# Editing a minibinder against ATP synthase subunit delta

How can a small protein cover a nonpolar patch while accommodating the charges around it? That is the problem at this site on ATP synthase subunit delta from a Marinimicrobia bacterium, where helices present leucine, isoleucine and aromatic side chains alongside lysines and carboxylates.

Target sequence: MQSQINKYYNTLFNLCVKHYNLELIANELKFVKYLIRRESSFRLLFDSKKLTDENKCLIIKNTLNEFHDIVREFLCIIIINKKTKSLLEIINKFLNLADKELGKNKIEIYTADEVPTKDLEKLFQSLNLEIKIKIDKSLIGGIKIKHENKIFDNSIQYQLNQLKKTLHNL

Starting binder sequence: NDIEELVEKWDPEELLMNGFALYPELKAKGKPVSEDIMKEMREAMQRDDGEALRRLFRELLKIQ

All structures and effects of edits described here are inferred from computation rather than measured.

At the start, binder helix 2 lays L16, M17, F20 and P24 across a surface that includes target Y8, L15, I70, F74 and I77. Binder helix 3 meets target E54, E73 and I80. Each variant makes one edit to the incumbent, the best design so far, and is compared with it.

## N to D at position 18

Predicted binding is weaker, so N18 stays. On helix 2, its hydrogen bond to target K7 becomes a salt bridge, and binder M17 gains contact with target I77. These contacts do not explain the decline.

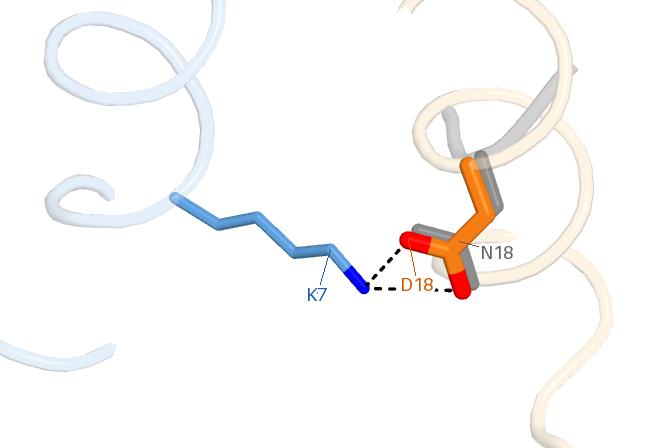
N to D at position 18 beside target K7, with the old side chain gray, the new one orange and the target's residues blue. In every panel, a dashed line is a polar contact in that particular model; the discussion ignores those that don't recur across predictions.

## K to R at position 27

This edit is expected to hurt and is dropped. Binder K27, on helix 2, grazes target Y20, whereas arginine finds no stable partner. So faint a contact offers little explanation.

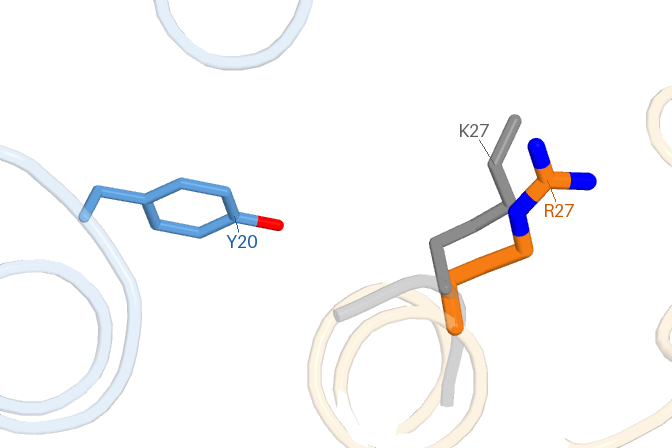
K to R at position 27, with target Y20.

## M to E at position 17

Computed binding goes down sharply, and the incumbent stands. Binder M17 rests against target K7, Y8 and T11; glutamate no longer reaches T11. Binder N18 also loses its hydrogen bond to target K7, and binder R42 its salt bridge to target E54. Partly burying a carboxylate probably costs more than the nearby lysine repays.

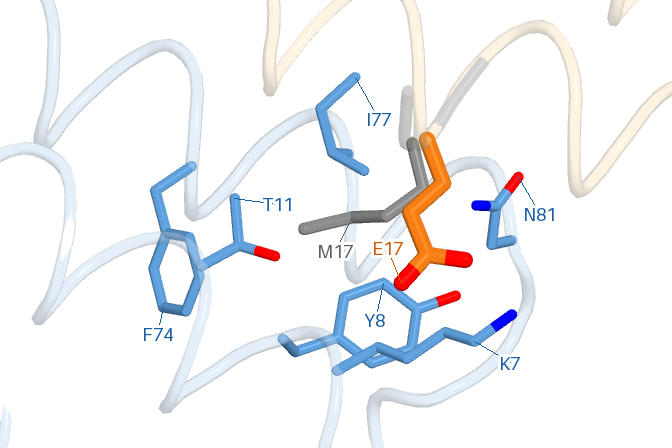
M to E at position 17, with target K7, Y8 and T11.

## M to L at position 17

Predicted affinity is higher, and L17 joins the incumbent. Leucine keeps methionine's contacts with target K7, Y8 and T11, while K7 trades its hydrogen bond with binder N18 for a salt bridge with binder E14. Leucine may fill the same nonpolar space with less flexibility to lose.

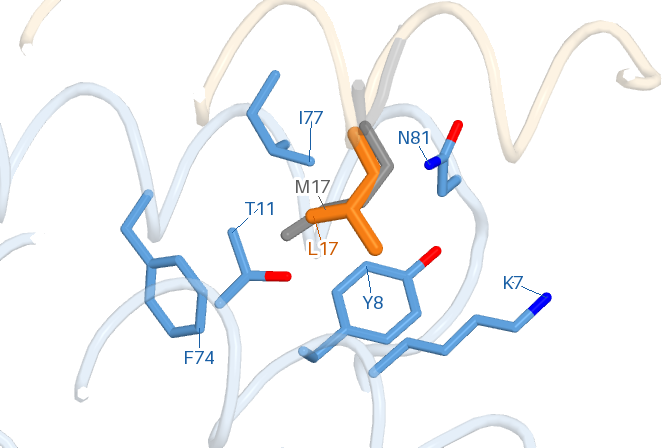
M to L at position 17, with target K7, Y8 and T11.

## M to A at position 45

The edit is expected to help and is carried forward. On helix 3, methionine lies against target I80, which alanine only brushes. Elsewhere, binder F20, R42 and Q46 gain packing against target T11, E73 and D53, respectively. Removing bulk may let the surrounding interface settle.

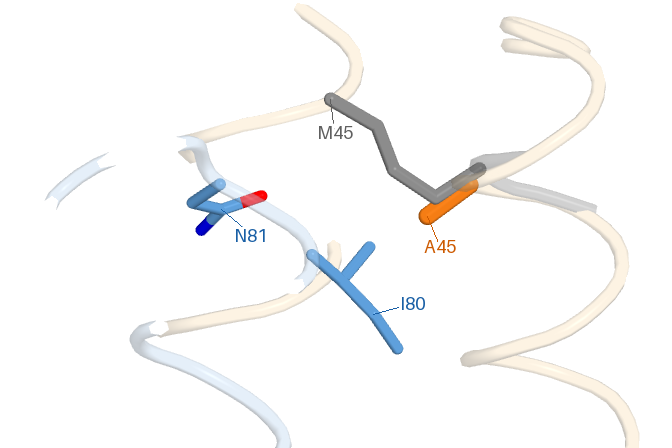
M to A at position 45, with target I80 and N81.

## K to H at position 27

Predicted affinity is lower, so the incumbent keeps lysine. Like arginine, histidine gives up the light touch on target Y20 without finding another partner. Why lysine does better remains unclear.

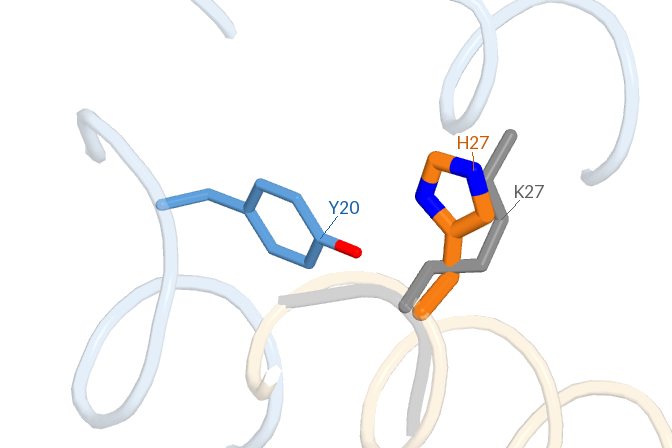
K to H at position 27, with target Y20.

## M to I at position 38

Computed binding goes down, and M38 remains. Methionine extends from helix 3 to lie against target E73, while the shorter, branched isoleucine scarcely gets there. Reach appears to matter.

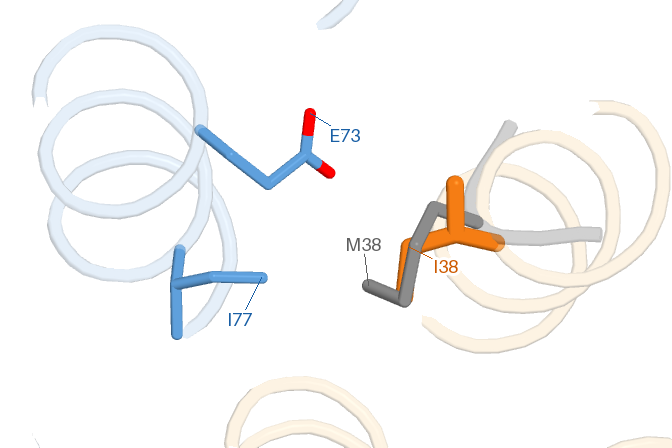
M to I at position 38, with target E73 and I77.

## A to D at position 45

This edit is expected to reduce affinity greatly, so A45 stays. Both residues only skim target I80, but binder L16 loses packing against target I77, as do binder M38 and R42 against target E73. A charge beside nonpolar I80 plausibly disturbs the seating of both helices.

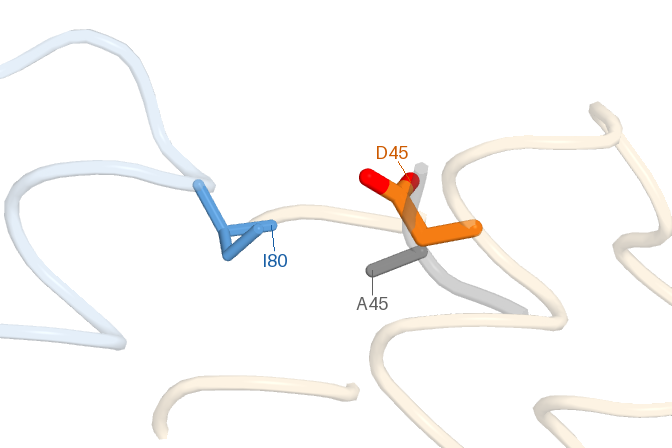
A to D at position 45, with target I80.

## E to Y at position 13

Predicted binding is much weaker, and the variant is discarded. On helix 2, E13 hydrogen-bonds to target Y8, contacts target N81 and pairs with target K83. Tyrosine cannot be placed reliably, so its contacts are unknown; lost charge and added bulk are both possible causes.

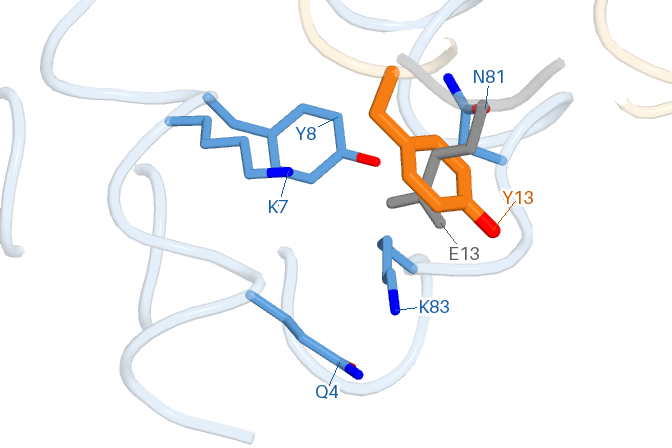
E to Y at position 13, with target Y8, N81 and K83.

## K to H at position 39

Predicted affinity is essentially unchanged, and K39 stays. This helix 3 lysine just grazes target E54, and histidine makes no lasting contact, suggesting that the position contributes little.

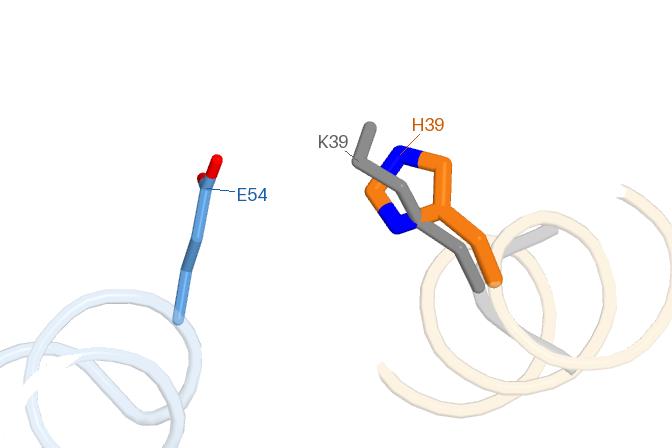
K to H at position 39, with target E54.

## Q to L at position 46

Computed binding holds level, leaving Q46 in place. Leucine preserves packing from helix 3 against target D53, E54 and I80 but loses glutamine's hydrogen bonds to E54. A close approach between binder E43 and target E54 also disappears, and relief of that repulsion may compensate.

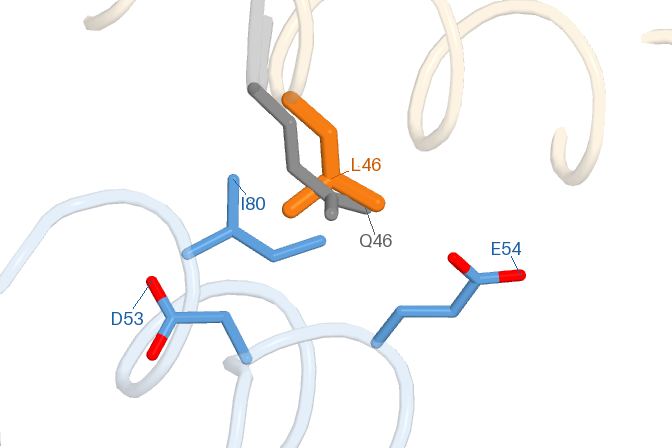
Q to L at position 46, with target D53, E54 and I80.

## F to Y at position 20

The edit is expected neither to help nor to hurt, and F20 remains. Either ring sits among target L15, I70, E73, F74 and I77. Tyrosine adds a hydrogen bond to the backbone of target I70 but loses target T11 and L12, apparently an even trade.

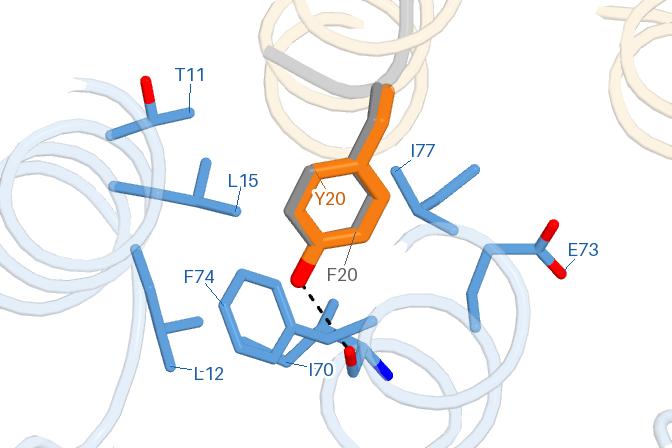
F to Y at position 20, with target T11, L12, L15, I70, F74 and I77.

## P to M at position 24

Predicted binding is stronger, making this variant the incumbent. Methionine keeps proline's packing against target L15, Y20 and I70 and the backbone hydrogen bond to Y20, and also reaches target E73.

Binder E13 gains packing against target Y8, binder A21 meets target L15, and binder K27 forms a salt bridge with target D69. Meanwhile, binder F20 loses target T11 and L12, and binder K29 leaves target H19. Longer reach and the removal of a proline from helix 2 may both contribute.

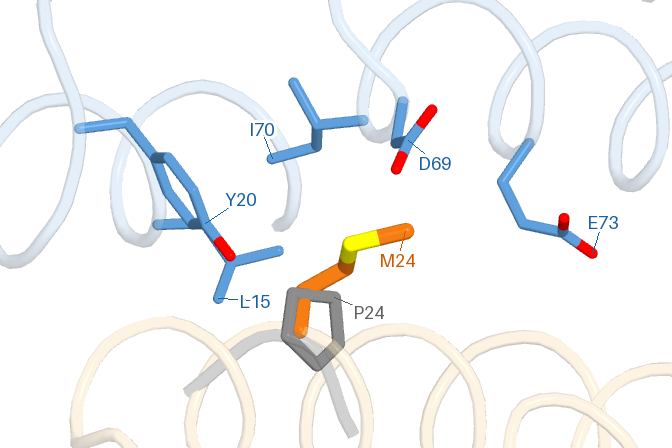
P to M at position 24, with target L15, Y20, I70 and E73.

## M to R at position 38

Predicted affinity stays about the same, so methionine is retained. Arginine still lies against target E73 and adds salt bridges to target D69 and E73, but approaches target K61. That repulsion and the cost of shedding water may cancel the gain.

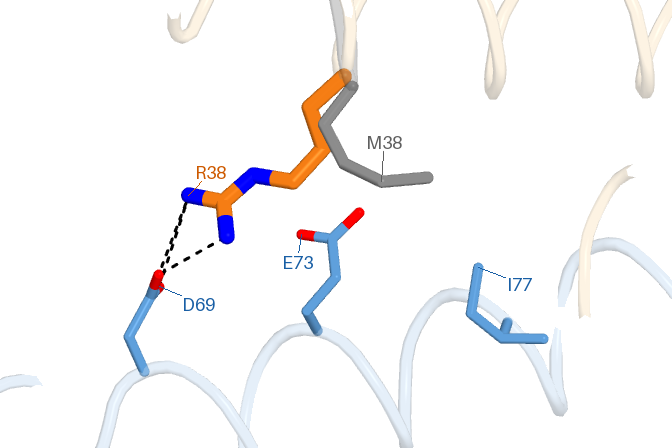
M to R at position 38, with target D69, E73 and I77.

## A to W at position 28

Computed binding hardly moves, and A28 stays. From helix 2, both residues touch target H19 and Y20, and tryptophan adds a hydrogen bond to the H19 backbone. Binder A21 and R42 lose packing against target L15 and E73, respectively, perhaps offsetting it.

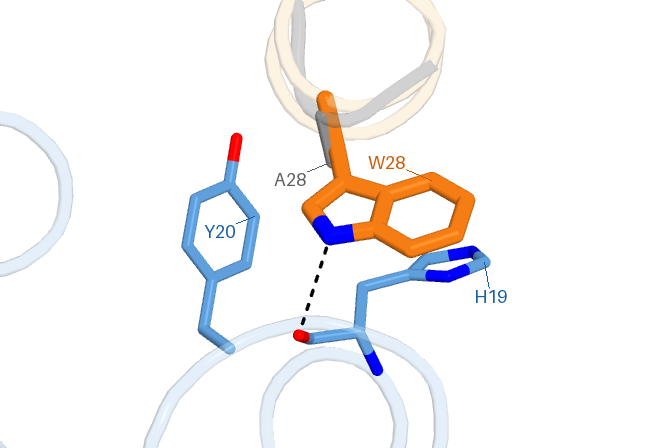
A to W at position 28, with target H19 and Y20.

## E to L at position 25

No appreciable change in affinity is expected, and the incumbent stands. Either side chain leans from helix 2 onto target H19, so the charge seems dispensable. Binder F20 and A21 lose contact with target L15 without evident net cost.

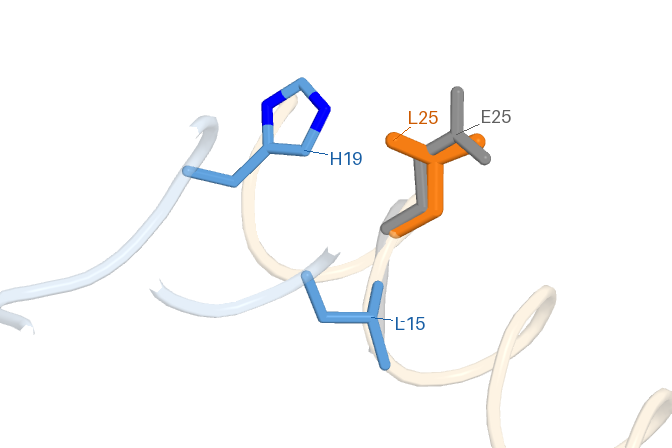
E to L at position 25, with target L15 and H19.

## E to L at position 13

This edit is expected to reduce affinity and is not kept. Leucine rests against target Q4 and Y8, giving up glutamate's polar links to target Y8, N81 and K83. Among other shifts, binder D11 pairs with target K7, while binder L16 leaves target I80 and binder M24 loses its backbone hydrogen bond. Together with the tyrosine result, this suggests that glutamate's polar network matters.

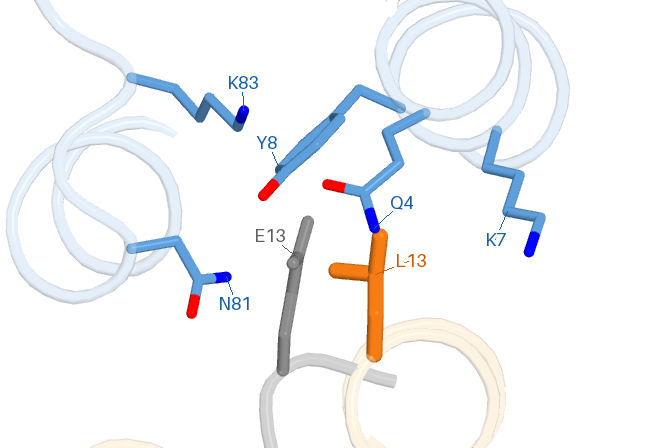
E to L at position 13, with target Q4, Y8, N81 and K83.

## M to Y at position 24

Predicted binding is comparable, so M24 remains. Tyrosine keeps methionine's partners and adds packing and a hydrogen bond with target D69. Binder F20 regains target L12, while binder A21 loses target L15. Methionine may already capture the benefit of replacing proline with a longer residue.

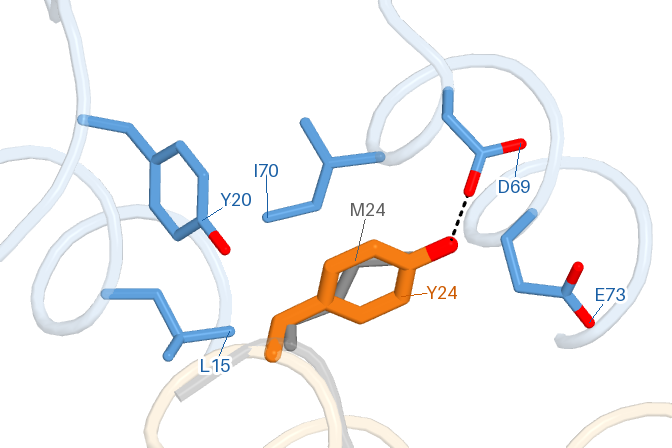
M to Y at position 24, with target L15, Y20, D69, I70 and E73.

## R to H at position 42

Computed binding is about level, and R42 is kept. On helix 3, histidine replaces salt bridges to target E54 and E73 with a hydrogen bond to E73. It still touches target I80, though binder Q46 no longer does. Escaping repulsion from target K61 may balance the losses.

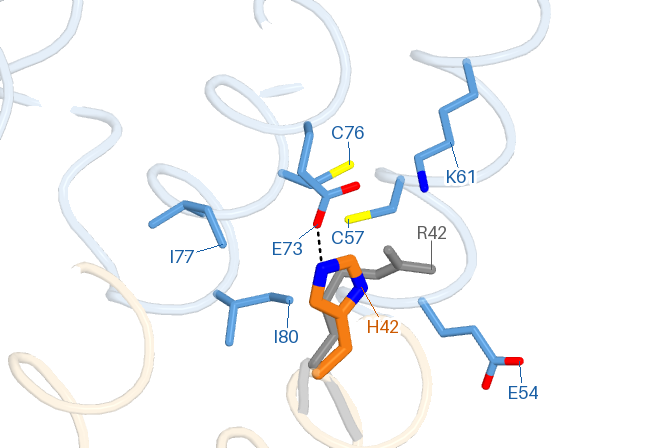
R to H at position 42, with target E54, K61, E73 and I80.

## The final design and what the target wants

The best design carries M to L at position 17, M to A at position 45 and P to M at position 24. Its predicted affinity is far higher than the starting binder's, and its interface is modelled with confidence.

Final binder sequence: NDIEELVEKWDPEELLLNGFALYMELKAKGKPVSEDIMKEMREAAQRDDGEALRRLFRELLKIQ

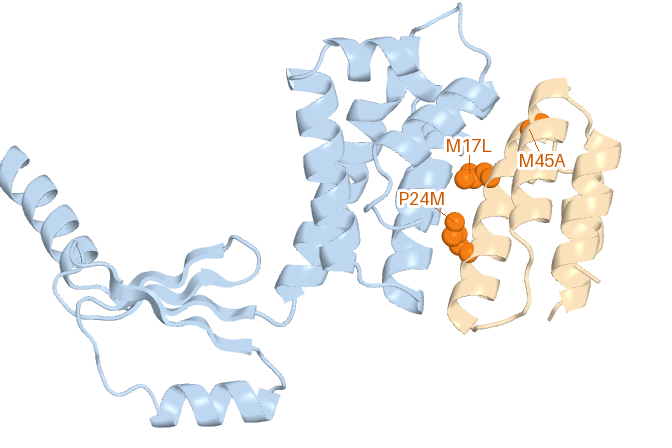
The final complex, with the target pale blue, the binder pale orange and side chains that differ from the start as orange spheres.

The predictions favor a nonpolar face on binder helix 2: leucine at position 17 against target Y8 and T11, an aromatic ring at 20 among target L15, I70, F74 and I77, and methionine or tyrosine at 24. Binder L16 extends this face over target I77 and I80, though no variant tests it. Beside the face, they favor glutamate at binder position 13 for target Y8, N81 and K83, and lysine over arginine or histidine at binder position 27.

On helix 3, the predictions favor a small, uncharged residue at position 45 and a side chain at 38 long enough to reach target E73. Binder positions 42 and 46 also contact the target but tolerate the substitutions tried, as do 25, 28 and 39.

The changes most worth avoiding are carboxylates at binder positions 17 and 45 and tyrosine at 13, all expected to hurt greatly. Leucine at 13, aspartate at 18 and isoleucine at 38 are also disfavored. At this site, an added salt bridge or hydrogen bond does not by itself assure stronger predicted binding.